A surface that mixes exposed aromatic rings with acidic and basic side chains poses a double problem. A binder must shield the rings from water without burying the neighbouring charges, unless it can supply partners for them. Such a surface, formed by helices, was the site here on a periplasmic heavy metal sensor from Ignavibacteriota, whose sequence may represent just one domain of the protein.

Target: MKKLLFVTIFIAFIVSTNAQQERHRWKNEIDKYEQLEKVKLIEVLNLDEETTLKFFAKRNESKSKMREINDELHKLMDKVGNRIREENKIDDQTAVKYITRIQELEKMHHTERENFLKSVENILTKEQMLKYLLFENRFRDEVRKKFFNRKNQMVD

Starting design, a 65-residue minibinder: MKKKKKNSDDFFSEYQDDIDELFDIAEKIFKMAKTKEELIEALNATGFNFPEEDRNKIIDEFDKK

A model of the two together, with the target as the first chain:
Amino acid sequence: MKKLLFVTIFIAFIVSTNAQQERHRWKNEIDKYEQLEKVKLIEVLNLDEETTLKFFAKRNESKSKMREINDELHKLMDKVGNRIREENKIDDQTAVKYITRIQELEKMHHTERENFLKSVENILTKEQMLKYLLFENRFRDEVRKKFFNRKNQMVD
Amino acid sequence: MKKKKKNSDDFFSEYQDDIDELFDIAEKIFKMAKTKEELIEALNATGFNFPEEDRNKIIDEFDKK
Repeated sequence: MKKLLFVTIFIAFIVSTNAQQERHRWKNEIDKYEQLEKVKLIEVLNLDEETTLKFFAKRNESKSKMREINDELHKLMDKVGNRIREENKIDDQTAVKYITRIQELEKMHHTERENFLKSVENILTKEQMLKYLLFENRFRDEVRKKFFNRKNQMVD
Repeated sequence: MKKKKKNSDDFFSEYQDDIDELFDIAEKIFKMAKTKEELIEALNATGFNFPEEDRNKIIDEFDKK
């Protein structure tokens, strides 16, 4: 019995240590992405030091607000899905409440996008702003192409 | 060799390597995600706005793994 308990404790320790190492590697990869994204935007937009500080301060603020909106929408959609699955029916008053909140969150997401772009209008030149939008659009196109249509090559 | 290219595609040919390199890292973190929460964290780390349809589709593809 004491040997079995010791083995169980040792296995739990090993599992916990491996999970911590994997989370650390995950965090490192996220950090690499964020640093590379920053470097690429500085280069593409040809930002000086002062503009870099102002632009990324606004961008980080917007990322934080977008995260909050997206997290709330995700949680709400999970809640709605669970309730439909459990009850099979939702009364009209409850459904309207959910629909209204979903629409509010979608509007907040759109508004935050507009607020970000407006917040950097006096930080970036018009050419820099256009380059940002074009770079963003091209990156999103790569995500669509390679994530959704991986087997469909854009050979032409 | 100071002639400039005429085609508007040259505007982005200079940065396509940058976009490819950035995407390669983004794809790596999306594929490394072990949970839906980690995938959402990776999507949130990208500072670029994804339309809701694209974001949802990425999350849905994860659930099919």

All structures and binding outcomes described here were computed, and none was measured.

The binder's first helix lay along the target's Tyr33, Phe135 and Phe139. Its second helix passed the target's Trp26, and a loop led to a third helix beside the target's Phe147 and Phe148. Each mutant carried one or two swaps in the binder and was compared with the parent, the best design up to that point.

## D18A+F23L

In the binder's first helix, Asp18 formed a salt bridge with the target's Lys40, touched Phe135 and lay near the like-charged Glu43. The binder's Phe23 rested on the target's Glu142, Val143 and Lys146. Predicted affinity held steady, and the parent was kept. Ala18 preserved the packing while losing both the attraction and the repulsion, which may have offset each other. Leu23 covered the same target residues as the ring, plus Phe139.

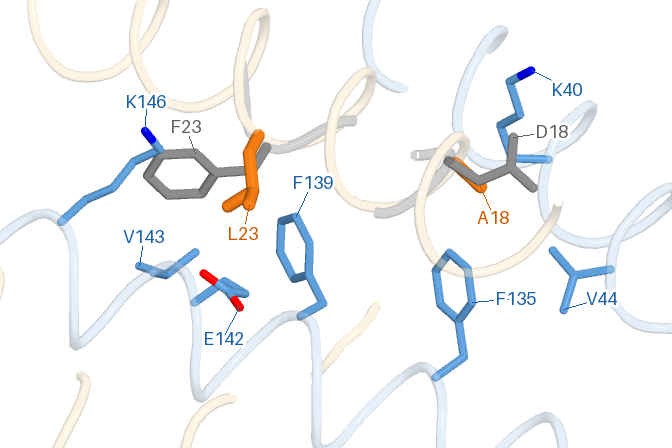
D18A+F23L near Lys40, Phe135, Phe139, Glu142, Val143 and Lys146, with old side chains gray, new ones orange and target residues blue. Dashes in these pictures mark polar contacts in a single prediction; the discussion ignores those that don't recur across predictions.

## A45N+R55S

The binder's Ala45, in the second helix, touched the target's Glu34 and made a backbone hydrogen bond to Lys63. Its Arg55, in the third helix, lay against the target's Asn70. With both replaced, predicted affinity fell. Asn45 kept the backbone bond, met the target's Ile30 and hydrogen-bonded to Arg67, while Ser55 made no steady contact. The added hydrogen bond was not enough, and the cost could not be assigned to either swap.

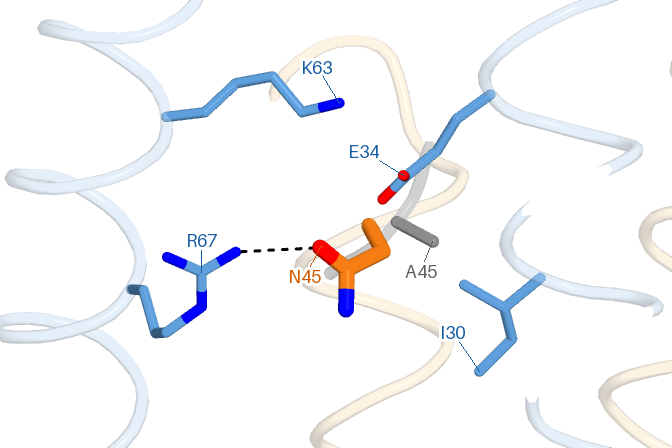
A45N beside the target's Ile30, Glu34, Lys63 and Arg67.

## Q16A+A26G

Two first-helix residues were shortened: Gln16, which hydrogen-bonded to the target's Arg138 and Glu142, and Ala26, which sat against the target's Tyr33 and Phe139. Predicted affinity fell sharply. Ala16 lost steady contact, and Gly26 only grazed Tyr33. The mutant had given up both a polar anchor and a methyl group between two rings, and glycine also tends to loosen a helix. Any of these could have contributed.

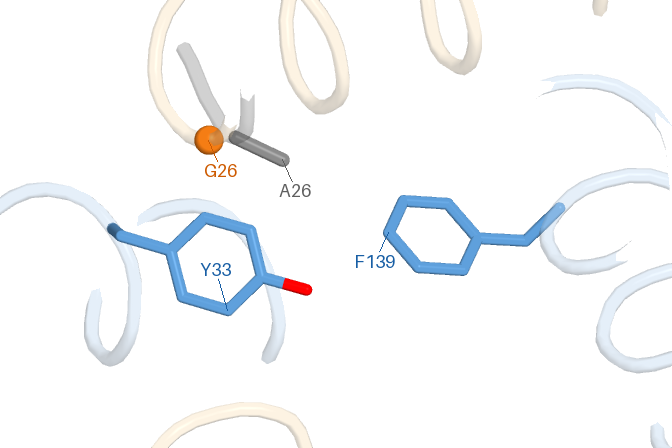
A26G with the target's Tyr33 and Phe139.

## N44L

Asn44, in the binder's second helix, lay against the target's Arg67. Leucine in its place brought a fall in predicted affinity. It packed on the target's Met66 and Asn70 instead, and the binder's Phe48 and Phe50 lost some of their contacts. A hydrocarbon side chain was probably a poor match for this largely polar stretch.

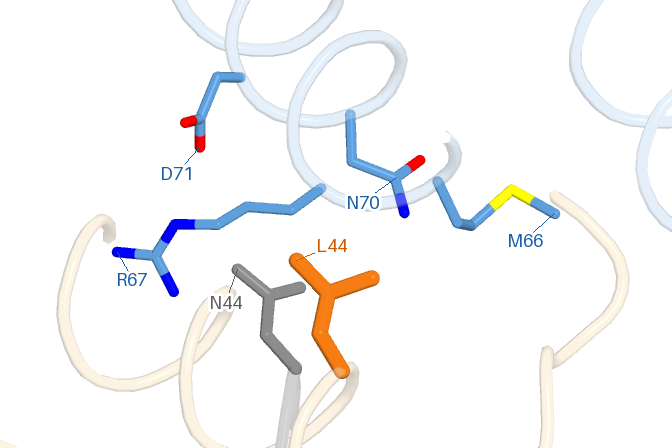
N44L among the target's Met66, Arg67, Asn70 and Asp71.

## A33F+N49E

Both swaps lay in binder loops, where Ala33 just brushed the target's Trp26 and Asn49 made a backbone hydrogen bond to the target's Arg140. Predicted affinity dropped. Phe33 did pack on Trp26, and Glu49 reached the target's Met66, His109, Arg113 and Glu136. However, the binder's Ile29 came away from Trp26 and Tyr33, so the new contacts may have come at the expense of better ones.

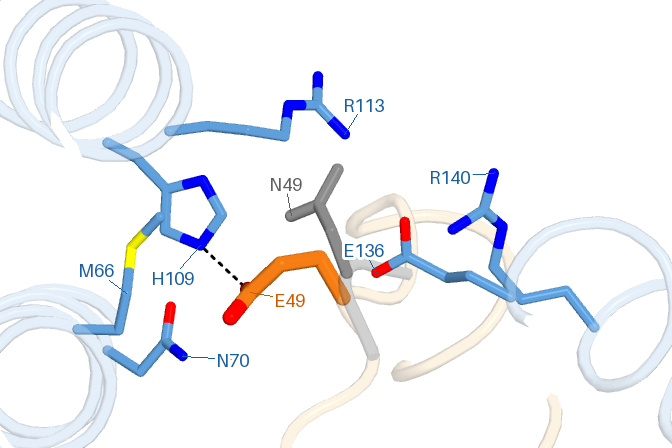
N49E with the target's Met66, His109, Arg113, Glu136 and Arg140.

## L22A+K28Y

Leu22, in the binder's first helix, nestled among the target's Tyr33, Leu36, Glu37, Phe135 and Phe139. Farther along, Lys28 formed a salt bridge with the target's Glu29. The mutant showed a fall in predicted affinity, and its pose shifted. Ala22 reached only Tyr33 and Phe139, while Tyr28 traded the salt bridge for a hydrogen bond to the target's Arg25 and packing that included Trp26. An underfilled hydrophobic patch was a plausible cause, though neither swap was tested alone.

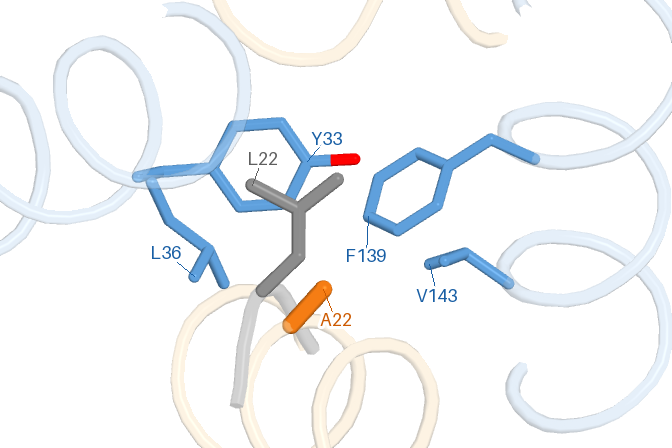
L22A near the target's Tyr33, Leu36, Phe139 and Val143, with the old binder laid onto the new pose.

## R55L

Here the binder's Arg55, which touched the target's Asn70, was replaced on its own. Predicted affinity was essentially unchanged, and the parent stayed. Leu55 made only glancing contact with the target's Asn70 and His109, suggesting that neither the arginine's charge nor its reach was essential.

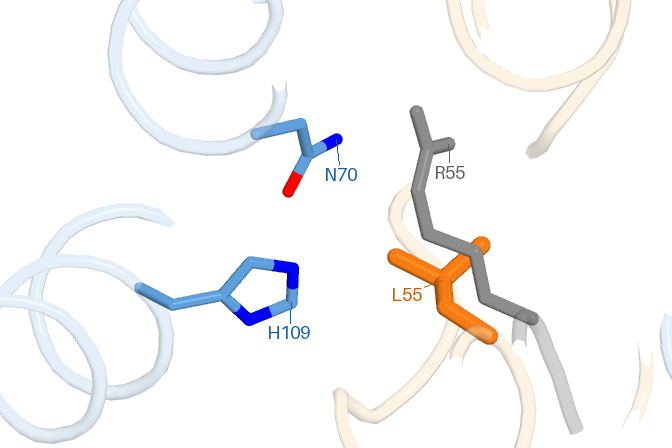
R55L near the target's Asn70 and His109.

## I58Q

Ile58, in the binder's third helix, packed against the target's Phe147 and Phe148. This single swap sent predicted affinity steeply down. The pose shifted, and Gln58 hydrogen-bonded to the target's Arg113 and the backbone of His110 instead. An amide gives up favourable bonds to water when pressed against phenyl rings, which probably made it a poor substitute for isoleucine.

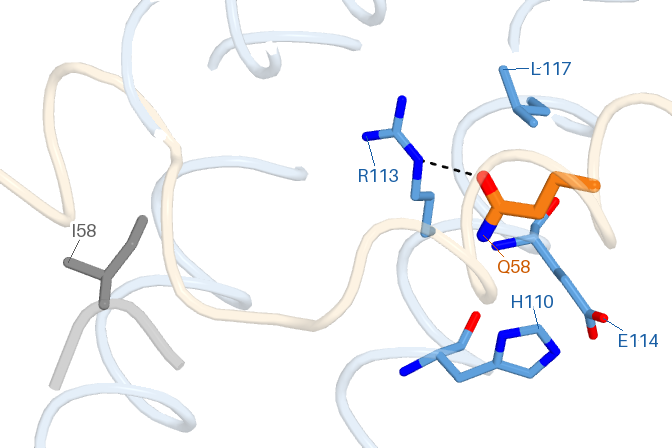
I58Q near the target's His110, Arg113, Glu114 and Leu117, with the old binder laid onto the new pose.

## N44D

The binder's Asn44, next to the target's Arg67, was exchanged for an acid of nearly the same shape. No appreciable change in predicted affinity followed, so the swap was not adopted. Asp44 still lay on Arg67 but formed no salt bridge. Together with the leucine result, this suggested that a small polar side chain suited the position, charged or not.

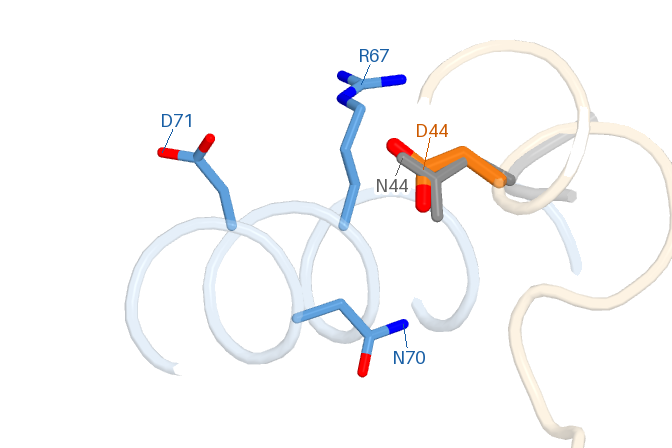
N44D beside the target's Arg67, Asn70 and Asp71.

## Y15H+E38K

Tyr15, in the binder's first helix, touched the target's Val44. Glu38, in the second, paired with the target's Arg23 and packed on Trp26. Predicted affinity rose, and this mutant became the parent. His15 kept the Val44 contact and Lys38 stayed on Trp26, though the Arg23 salt bridge was gone. The binder's Phe11 and Asp18 also gained contact with Val44, perhaps given room by the smaller ring. The contacts did not clearly explain the gain or show which swap produced it.

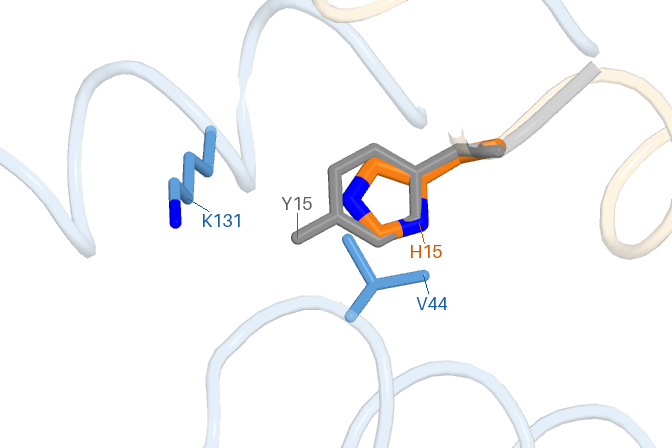
Y15H with the target's Val44 and Lys131.

## L39M+A42L

In the binder's second helix, Leu39 had no steady target contact and Ala42 lightly touched the target's Trp26. Predicted affinity fell a long way. No reliable pose emerged, so the new contacts could not be read. Leucine might have crowded the space near Trp26, or either swap might have disturbed the binder's own packing.

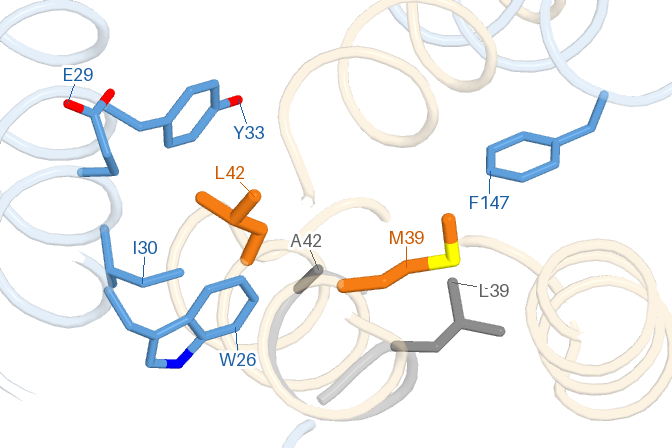
L39M+A42L laid onto the parent's pose, near the target's Trp26, Glu29, Ile30, Tyr33 and Phe147.

## M32R+R55N

Met32, at the end of the binder's first helix, lay across the target's Arg25, Trp26 and Glu29, while the binder's Arg55 touched the target's Asn70. The result was a large fall in predicted affinity. Arg32 formed a salt bridge with Glu29 but left Trp26, and the binder's Lys28 lost its own bridge to Glu29. Asn55 scarcely reached Asn70. Since position 55 had tolerated leucine, the lost cover on Trp26 was the likelier cause, although asparagine's low helix propensity could also have mattered.

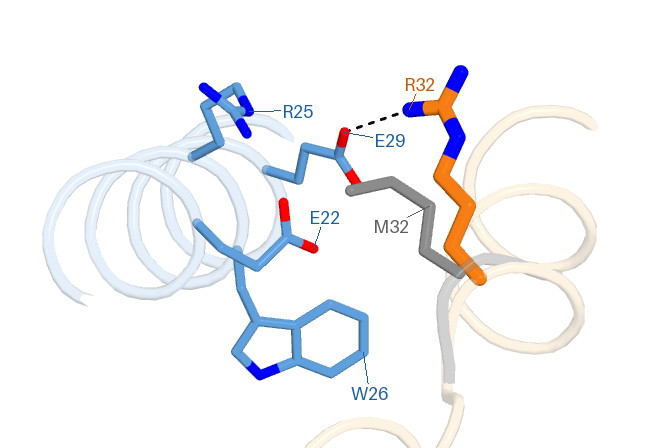
M32R among the target's Glu22, Arg25, Trp26 and Glu29.

## E21L+E41R

Two binder glutamates were replaced: Glu21 in the first helix, paired with the target's Lys40, and Glu41 in the second, which packed on and hydrogen-bonded to the target's Trp26. Predicted affinity declined. Leu21 moved onto the target's Leu36, and Arg41 touched Trp26 without the hydrogen bond. Both acids had faced basic parts of the target, so losing either could have been costly.

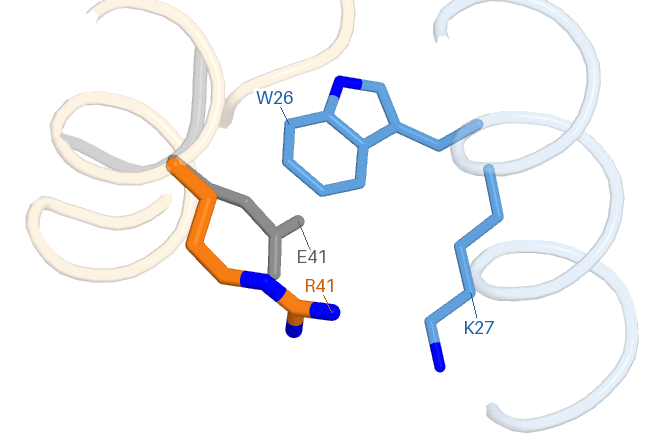
E41R beside the target's Trp26 and Lys27.

## T46I

Thr46, at the end of the binder's second helix, packed on the target's Tyr33 and Phe139. With isoleucine there, predicted affinity rose, and the swap was carried forward into a new parent. Ile46 touched the same two rings. It kept threonine's branched shape but replaced the hydroxyl with hydrocarbon, which probably filled the space better and avoided burying a polar group.

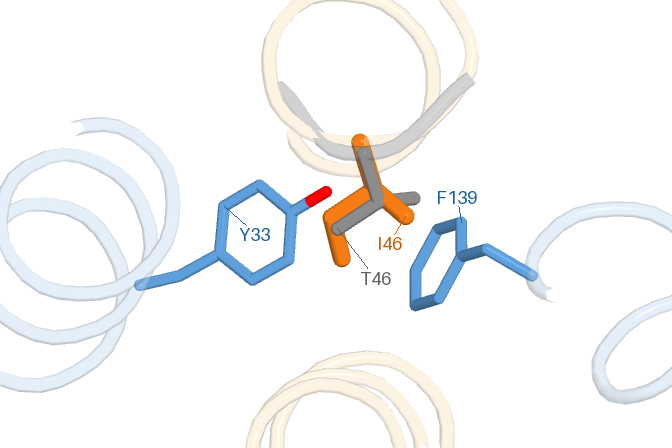
T46I against the target's Tyr33 and Phe139.

## F23L+N49F

The binder's Phe23 rested on the target's Glu142, Val143 and Lys146. In this parent, the loop residue Asn49 touched the target's Met66 and hydrogen-bonded to Glu136. The pair of swaps produced a drop in predicted affinity. Leu23 left Lys146 for the target's Phe139 and Phe147, and Phe49 lost the Glu136 bond and settled among the target's Lys63, Met66 and Arg67. F23L had been tolerated in another pairing, so suspicion fell tentatively on the bulkier loop residue.

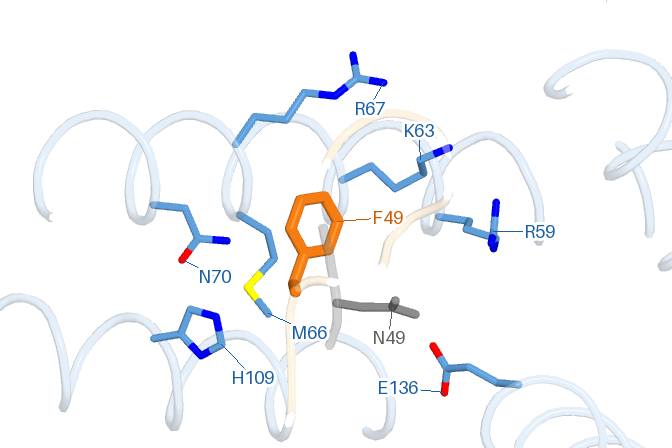
N49F with the target's Lys63, Met66, Arg67, His109 and Glu136.

## F30Y

Phe30, in the binder's first helix, packed against the target's Phe147. Adding a hydroxyl made predicted affinity fall. Tyr30 kept the ring contact but gained no hydrogen bond to the target, and the binder's Ala26 lost touch with the target's Phe139. The hydroxyl may have been an unpaired polar group in a nonpolar spot.

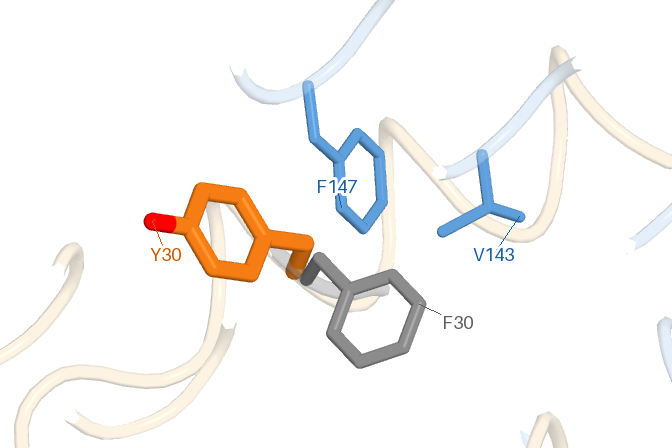
F30Y near the target's Val143 and Phe147.

## D54F+R55Q

These swaps were neighbours in the binder's third helix, where Asp54 formed a salt bridge with the target's Arg144 and Arg55 touched the target's Asn70. Predicted affinity plunged. Phe54 packed on the target's Val143, Arg144 and Phe148, while Gln55 hardly met Asn70. Given the earlier tolerance of leucine at 55, the lost salt bridge or the added bulk at 54 seemed the more probable cause, though this was not isolated.

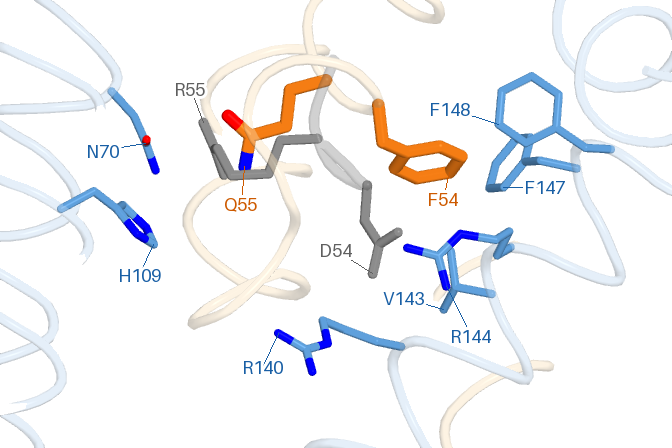
D54F+R55Q with the target's Asn70, Val143, Arg144 and Phe148.

## A42G

In this parent, Ala42 of the binder's second helix packed on the target's Trp26. Predicted affinity fell when its methyl group was removed. Gly42 only skimmed the ring, and the binder's Lys38 lost a salt bridge it had been making with the target's Glu22. Poorer packing and a more flexible helix were both plausible reasons. Alanine seemed about the right size, although leucine had been tried only alongside another swap.

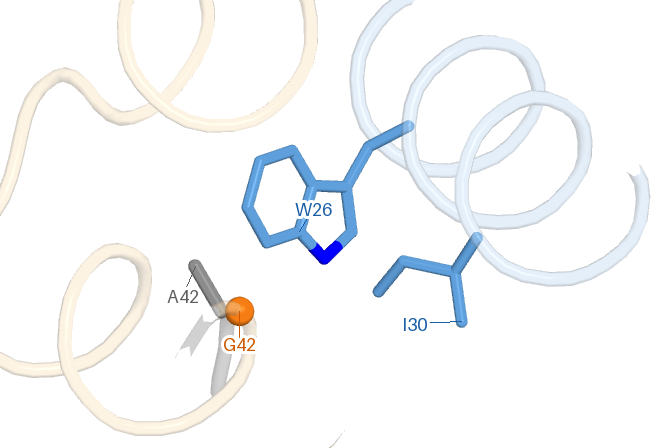
A42G near the target's Trp26 and Ile30.

## E41D+N56Q

The binder's Glu41 hydrogen-bonded to the target's Trp26, and its Asn56, in the third helix, had faint contact with the target's Glu106. Predicted affinity stayed level, leaving the parent in place. Asp41 kept the hydrogen bond and packed on the ring, while Gln56 reached the target's Met77. A shorter acid apparently served as well at 41.

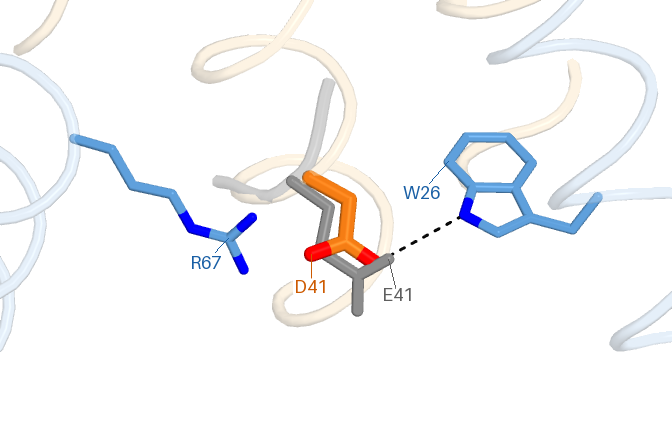
E41D with the target's Trp26 and Arg67.

## The resulting design

The best design overall carried Y15H+E38K+T46I. Its predicted affinity was far above that of the starting design, and its interface was modelled with confidence.

Final design: MKKKKKNSDDFFSEHQDDIDELFDIAEKIFKMAKTKEKLIEALNAIGFNFPEEDRNKIIDEFDKK

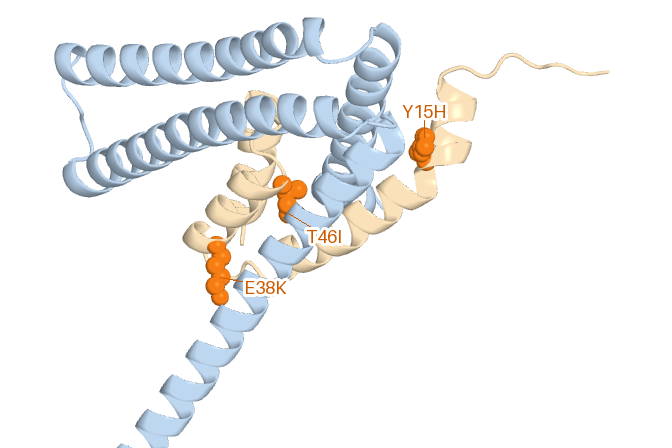
The whole final complex, with the target pale blue, the binder pale orange and the side chains that differ from the start as orange spheres.

The predictions favored nonpolar side chains of fitting size against the target's aromatic rings. The binder's Leu22, Ala26 and Ile46 covered the target's Tyr33 and Phe139, while its Phe30 and Ile58 met the target's Phe147. Single swaps at 30, 46 and 58 each preferred the less polar option. Around the target's Trp26, the favored binder residues were Ile29, Met32 and a small Ala42, with an acid at 41 to accept a hydrogen bond.

Where the target was polar, the predictions favored a small polar residue at binder position 44 and retention of Asn49. They also supported keeping the binder's Gln16, Glu21 and Asp54 opposite the target's Arg138, Lys40 and Arg144, respectively, though that evidence came from paired swaps. His15 and Lys38 were supported only as a pair.

The changes to avoid, by these predictions, were polar groups against the phenylalanines, glycine in place of helical alanines that touched rings, and bulky hydrophobic residues in place of well-paired polar ones.